The target was the dinitrogenase iron-molybdenum cofactor biosynthesis domain-containing protein from Methanocella, possibly a single domain of it: MKICVPMKSTMVHNHFGKASEFMLLMVEESKVVSRETIKNPGREKGAVLELMPAHGVTHVISGGMGERVKGIMRERNIVVVTGALGSIDNAVERFLKGELKPVEAPCCGENLCGKK

The starting binder was a nanobody, numbered sequentially along its chain: DVQLVESGGGSVQAGGSLRLSCAASGKTLSNYIAGWFRQAPGKEREGVAAGNSLYRLTYYADSVKGRFTVSLDNAENTVYLQMNSLKPEDTALYYCAANGGSVGFGAFKKNPAYWGQGTQVTVSS

A model of the two together, with the target as the first chain:
């Protein structure tokens, strides 16, 4: 699997699309085997969203993400985890251990997961 | 609410392969942690492999890493265990198990909420 994390220095960025850089983590057998940093191509619409499939991203871990962007990730079979905080390495390790709870993701049926 | 039915067990020689299947009914596995436990004669039951379909995560016991692959098929509502390079030490009764919702692998390994009846795997030397 390949995990994309929007960066704020060594920490998870609170806004996926506003991060200047992303960390891409290659994971094999539940272990991070490599890391690379890619730059956000800028604020042109759709540019950052095309980066995800182009780099083979399967998962995104972020502090926050807009609902339109979450919808596009879902259409592309990219798993999105929001509400992640702290250092990137810790957030990724907790996710791989299954210790991050699913953020209130849309259910397969509408409005089955509680409402806000 | 979830009923689990295992199949695919049997006898095989060391170095062989088997594929276990666990069909779920009652509720979909898409919101579940599902996986496999085993119990050899005279030993305590141990977690083997599990998957979280919501986040597409997998867990493996160290003894089976690189040899076993767990997968979930949401369309078939089925969890599979592909067992390769089988050893006599893998001989056990294999159980399918599941937990609902956002439960982490730690809680699943200790006491999953739903169990199948088990399927025997025998590996001869």
């Amino acid at each position: 699997m390949k995990i994309c994390v929007p960066m704020k220095s060594t920490m998870v960025h609170n806004h996926f699309g506003k991060a200047s850089e992303f960390m891409l983590l290659m994971v094999e057998e539940s272990k991070v085997v490599s890391r690379e940093t890619i730059k956000n191509p800028g604020r042109e619409k759709g540019a950052v969203l095309e980066l995800m499939p182009a780099h083979g991203v399967t998962h995104v871990i972020s502090g926050g993400m807009g609902e339109r962007v979450k919808g596009i990730m879902r259409e592309r079979n990219i798993v999105v985890v929001t509400g992640a905080l702290g250092s990137i390495d810790n957030a990724v390790e907790r996710f791989l251990k299954g210790e991050l709870k699913p953020v209130e993701a849309p259910c397969c049926g509408e409005n089955l997961c509680g409402k806000k | 609410d979830v009923q689990l039915v295992e199949s695919g067990g049997g006898s095989v020689q060391a170095g062989g392969s088997l594929r276990l299947s666990c069909a779920a009914s009652g509720k979909t596995l898409s919101n579940y942690i599902a996986g496999w436990f085993r119990q050899a004669p005279g030993k305590e039951r141990e977690g083997v492999a599990a998957g979280n379909s919501l986040y597409r995560l997998t867990y493996y016991a160290d003894s089976v890493k690189g040899r076993f692959t767990v997968s979930l098929d949401n369309a078939e509502n089925t969890v599979y265990l592909q067992m390769n390079s089988l050893k006599p030490e893998d001989t056990a009764l294999y159980y399918c198990a599941a937990n609902g919702g956002s439960v982490g692998f730690g809680a699943f390994k200790k006491n999953p909420a739903y169990w199948g009846q088990g399927t025997q795997v025998t590996v001869s030397s």

All structures and binding changes described here were computed, and none was measured.

In the first round, Asn52→Ile in the binder's CDR2 was predicted to make a far tighter binder than the starting design. The original sequence could not be placed reliably on the target, whereas the variant could, with Ile52 resting against the target's Gly98. Glycine leaves its backbone exposed, and a branched hydrocarbon probably covered that surface better than a polar amide. The variant became the incumbent.

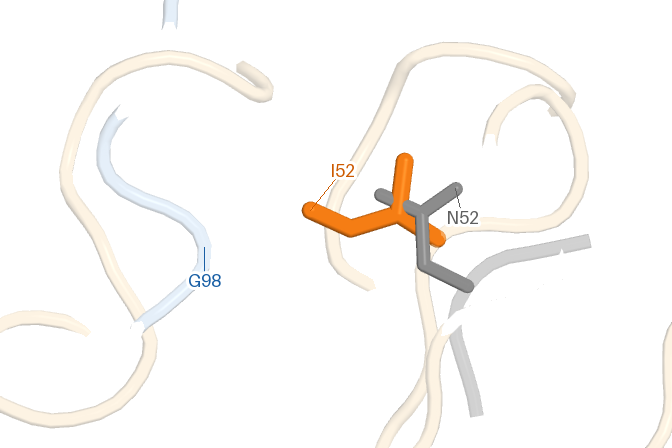
Asn52→Ile beside the target's Gly98, with the old side chain in gray, the new one in orange and target residues in blue. Each close-up shows one of several predicted models, with close polar atoms joined by dashes; the text counts only contacts that most of the models share.

Leu54→Phe/Tyr55→Phe, both in CDR2, greatly weakened the predicted interaction, and the pair was discarded. In the incumbent, Leu54 only grazed the target's Val79 and Pro102, while Tyr55 lay against Val81, Phe95 and Pro102 and hydrogen-bonded through its backbone to His59. The variant had no dependable binding mode, and this round could not separate added bulk at 54 from the missing hydroxyl at 55.

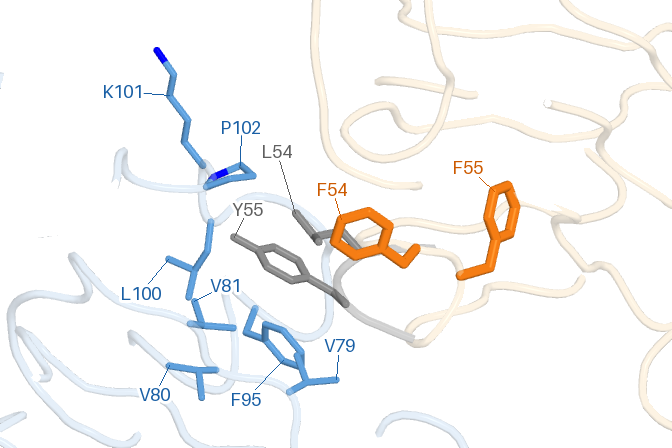
Leu54→Phe/Tyr55→Phe laid onto the incumbent's pose, near target residues including Val79, Val81, Phe95 and Pro102.

For this binder, Tyr55→Val/Gly101→Thr severely hindered modelled binding and was not kept. No reliable complex emerged. Valine is probably too short to span the hydrophobic patch that Tyr55 covered, and threonine could restrict CDR3 where the flexible Gly101 had skimmed the target's Gly98. Either change might have been responsible.

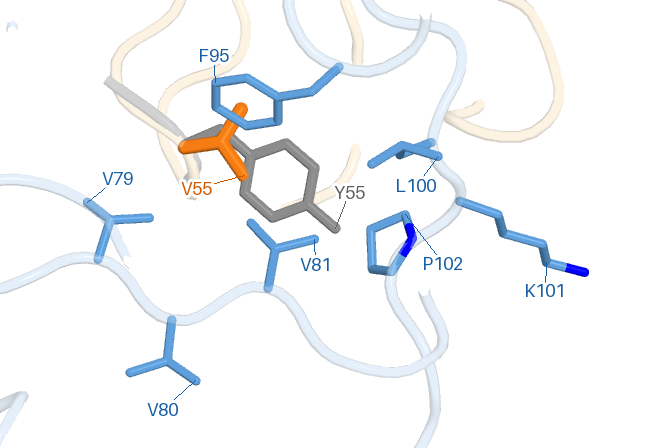
Tyr55→Val laid onto the incumbent's pose, near the target's Val81, Phe95 and Pro102.

With Arg56→Leu in CDR2, the complex was expected to be less stable, so arginine stayed. Arg56 had hydrogen-bonded to the backbones of the target's Thr58 and Asn77 and to the Asn77 side chain, while leaning on Asn77 and Val79. Leucine retained only the Val79 contact. It apparently substituted for the nonpolar stem of arginine but had nothing to offer the polar groups beyond.

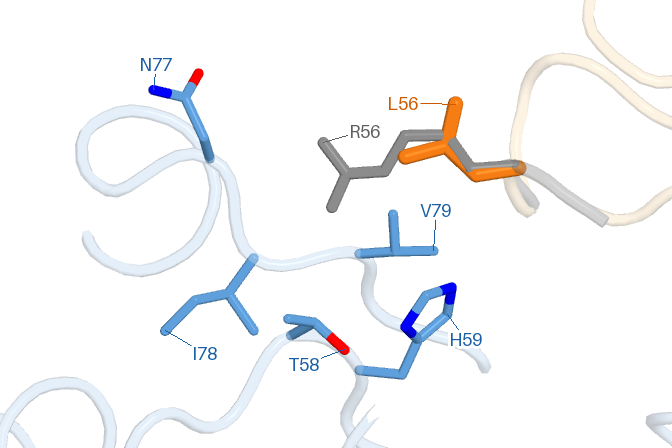
Arg56→Leu beside the target's Thr58, Asn77 and Val79.

The binder with Phe105→Ser in CDR3 was predicted to underperform the incumbent and was set aside. The backbone hydrogen bond to the target's Lys97 survived, but the phenylalanine's close contacts with Lys97 and Gly98 disappeared. A new hydrogen bond from the binder's Tyr59 to the target's Leu96 backbone did not appear to compensate for removing the ring.

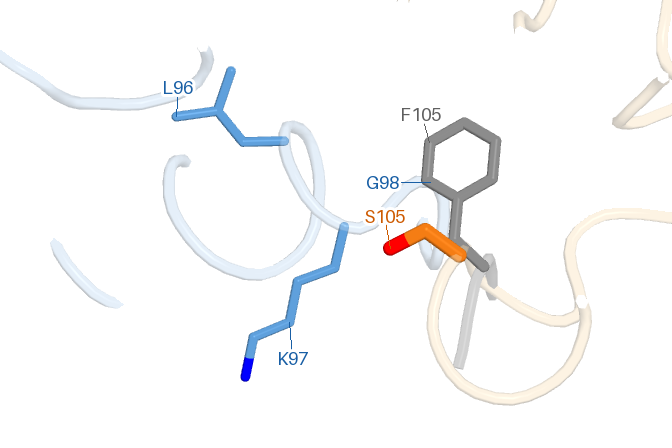
Phe105→Ser beside the target's Leu96, Lys97 and Gly98.

Tyr55→Arg likely made a far looser binder, and it was rejected. The variant could not be positioned with any certainty. Arginine is long enough to replace tyrosine, but a flexible, charged side chain is plausibly a poor partner for the nonpolar surface of the target's Val81, Phe95 and Pro102.

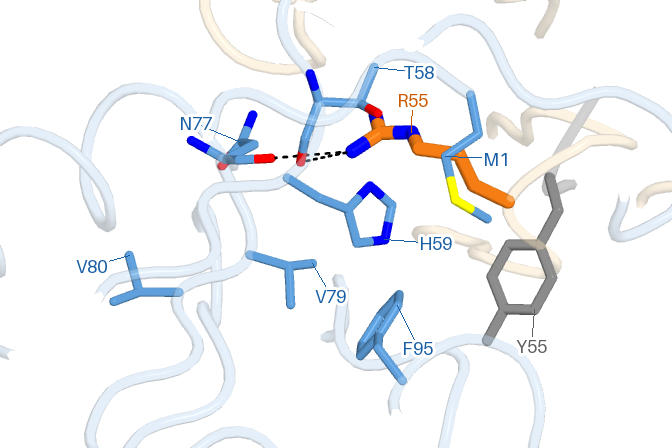
Arg in place of Tyr55, with target residues including His59, Val79 and Phe95.

Tyr55→Phe, now tested alone, sharply weakened the computed interaction and was also dropped. Removing just the hydroxyl left the binding mode unresolved, so this mutation could have accounted for the second round's result by itself. The incumbent's contacts did not explain why, since Tyr55's only hydrogen bond came from its backbone, which phenylalanine shares.

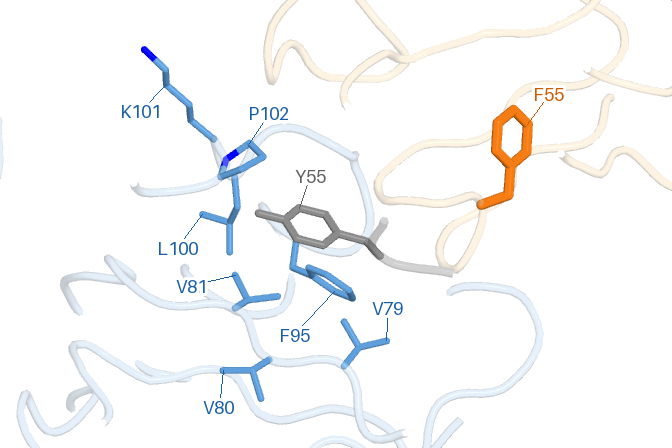
Tyr55→Phe laid onto the incumbent's pose, near the target's Val81, Phe95 and Pro102.

Leu54→Asn greatly hindered predicted binding, and leucine was retained. No convincing complex was found, although Leu54 had made only marginal contact with the target's Val79 and Pro102. So little contact did not explain so large an effect; leucine may instead have helped to shape CDR2 around Tyr55.

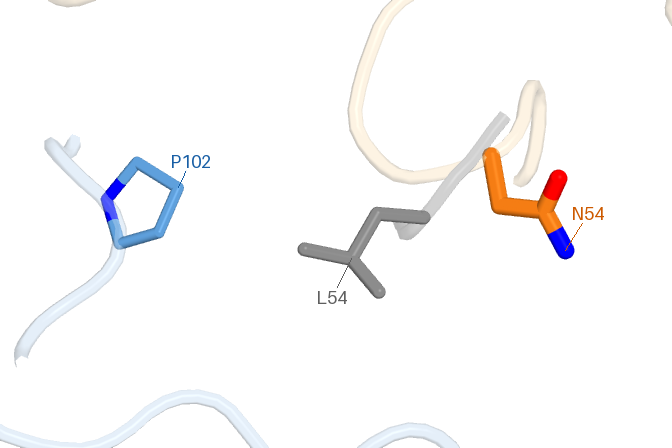
Leu54→Asn laid onto the incumbent's pose, near the target's Pro102.

Once the binder acquired Ile33→Gln/Ser102→Ala, the modelled complex was far less stable, and neither change was carried forward. Ile33 in CDR1 had brushed the target's Gly98, and Ser102 in CDR3 had rested against Lys101. The variant lacked a trustworthy orientation, but the effects of a polar group at 33 and a smaller side chain at 102 could not be told apart.

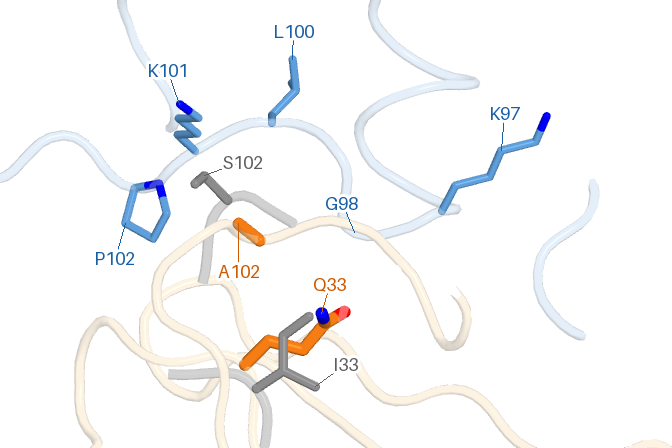
Ile33→Gln/Ser102→Ala, with target residues including Gly98 and Lys101.

The binder with Asn31→Asp/Phe105→Tyr was predicted to outbind the incumbent and replaced it. In CDR1, Asp31 settled against the target's Pro102, which asparagine had scarcely reached. Tyr105 kept the backbone hydrogen bond to Lys97 but, like serine earlier, lost the close contacts with Lys97 and Gly98, so that loss alone did not decide an outcome. Elsewhere, the binder's Tyr59 gained hydrogen bonds to the backbones of Leu96 and Gly98, Ser102 gained contact with Glu99, and Leu57 lost contact with Leu96. The benefit may have come from a small resettling of the interface and could not be assigned to either mutation.

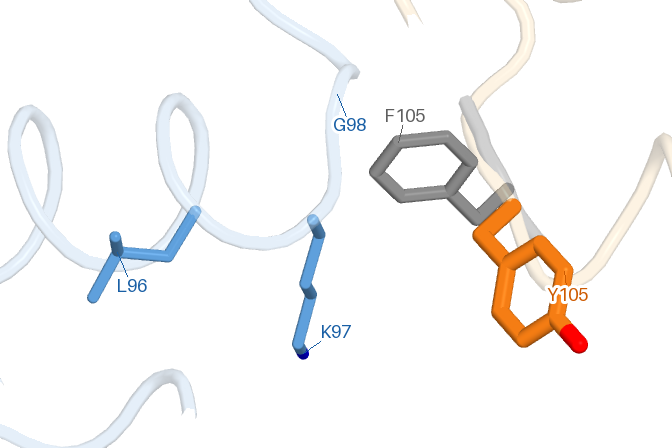
Phe105→Tyr beside the target's Leu96, Lys97 and Gly98.

Ile52→Gly was expected to make a much looser binder and was not adopted. Without the side chain that had covered the target's Gly98, the complex again became indeterminate, as it had been with asparagine. Together, the three residues tried here suggested a need for nonpolar bulk, although glycine may also have made CDR2 too flexible.

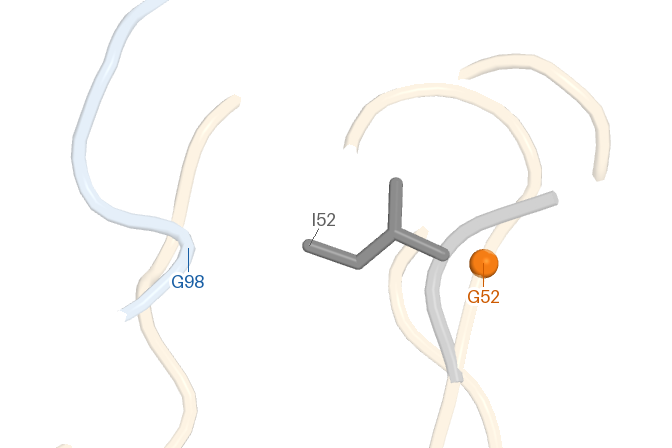
Ile52→Gly laid onto the incumbent's pose, near the target's Gly98.

Leu54→Arg/Arg56→Tyr greatly weakened the predicted interaction, leaving the incumbent in place. No credible arrangement was obtained. The pair put a charge where leucine had lightly met the target's Val79 and Pro102, and removed the arginine that hydrogen-bonded to Asn77. Other single substitutions at both positions had already been unfavorable, so either could have contributed.

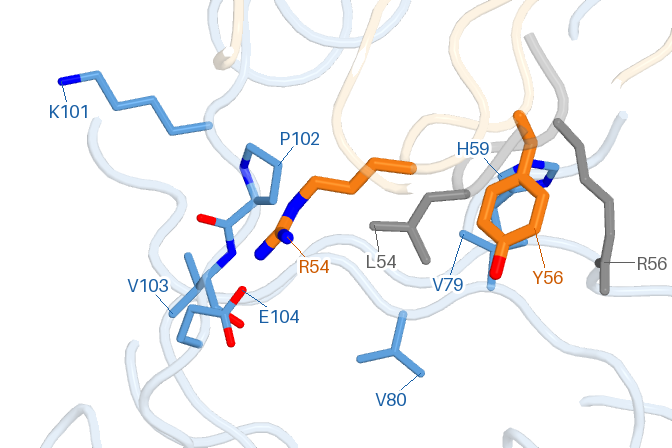
Leu54→Arg/Arg56→Tyr laid onto the incumbent's pose, near target residues including His59, Val79 and Pro102.

For this binder, Ser102→Phe helped modelled binding, and the variant became the incumbent. Serine had by then been touching the target's Glu99, Leu100 and Lys101 and hydrogen-bonding to the backbones of the latter two. Phenylalanine gave up those bonds but kept contact with all three residues and extended to Pro102. The binder's Tyr55 also gained a hydrogen bond to the Leu100 backbone. Broader coverage of this loop, with Tyr55 taking over one polar partner, probably outweighed the lost bonds.

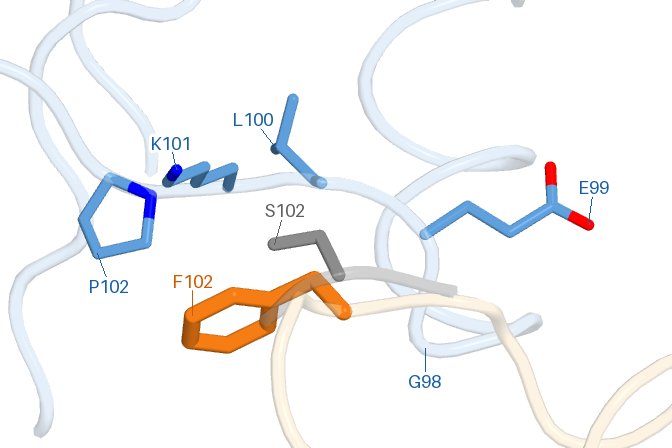
Ser102→Phe beside the target's Glu99, Leu100, Lys101 and Pro102.

With Tyr55→Asn, the complex was predicted to be far less stable, and tyrosine was kept. The binder could no longer be placed reliably. Asparagine can form hydrogen bonds, but it is probably too short to reach the target's Leu100 backbone and has no ring to lay against Val81, Phe95 and Pro102. As with valine, arginine and phenylalanine, it supplied only part of tyrosine's chemistry.

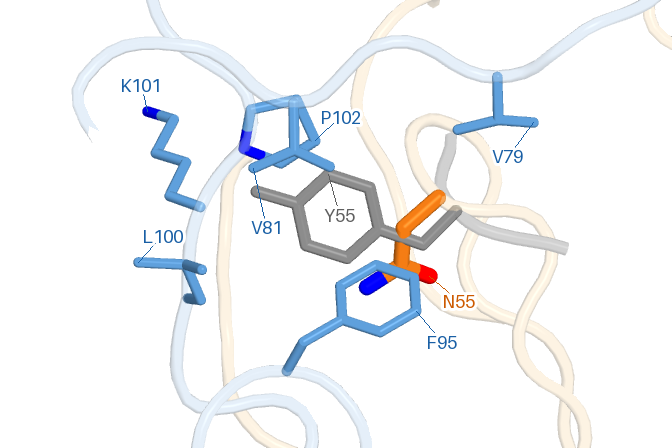
Tyr55→Asn laid onto the incumbent's pose, near the target's Val81, Phe95, Leu100 and Pro102.

The binder with Leu57→Val/Tyr105→Asn was computed to underperform the incumbent by a wide margin and was discarded. Leu57 in CDR2 had lain against the target's Phe95, and Tyr105 had bonded to Lys97 through its backbone; the variant had no well-defined binding mode. Valine may have fallen short of Phe95, or CDR3 may have needed a ring at 105, but neither mutation was tested alone.

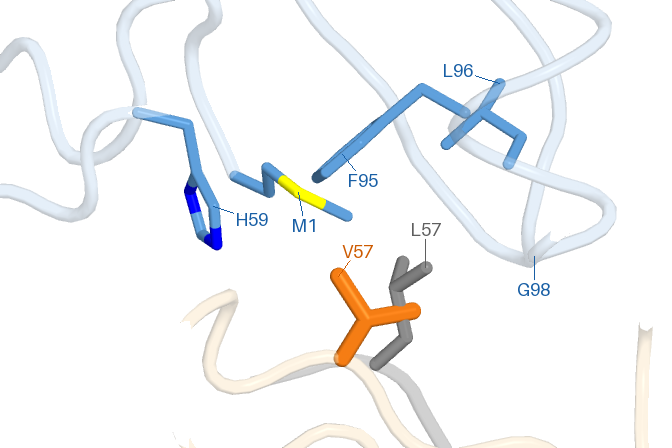
Leu57→Val with target residues including Phe95 and Leu96.

The best design overall carried Asn31→Asp/Asn52→Ile/Ser102→Phe/Phe105→Tyr. It had a confidently modelled interface and was predicted to bind far better than the starting nanobody.

Its sequence was: DVQLVESGGGSVQAGGSLRLSCAASGKTLSDYIAGWFRQAPGKEREGVAAGISLYRLTYYADSVKGRFTVSLDNAENTVYLQMNSLKPEDTALYYCAANGGFVGYGAFKKNPAYWGQGTQVTVSS

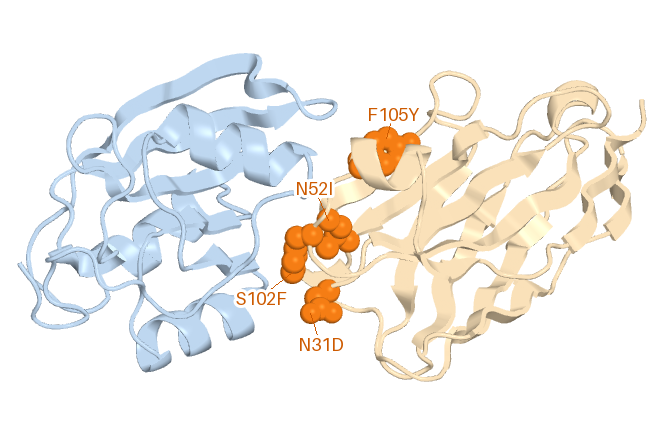
The final complex, with the target in pale blue, the binder in pale orange and side chains that differ from the start as orange spheres.

The predictions favored a binder that covered the target's helix end and loop from Phe95 to Pro102, together with the neighboring strand residues His59, Val79 and Val81. CDR2 carried much of this interface. It called for a nonpolar side chain such as isoleucine at 52 over Gly98, tyrosine specifically at 55 against Val81, Phe95 and Pro102, and a long hydrogen-bond donor such as arginine at 56 for Asn77. The binder's Leu57 added contact with Phe95, and its Tyr59 bonded to the backbones of Leu96 and Gly98.

In CDR3, the predictions favored phenylalanine at 102 along the target's Glu99 to Pro102 and, less certainly, an aromatic residue at 105. The backbones of the binder's Gly104 and Tyr105 paired with the target's Gly98 and Lys97, respectively, and framework Lys65 formed a salt bridge with the target's Glu29. Asp31 was favored only in combination with Tyr105. The changes to avoid, on these predictions, were replacing Tyr55 even with phenylalanine, putting a small or polar residue at 52 or 105, removing the polar tip of Arg56, and treating Leu54 as dispensable because it made so little contact.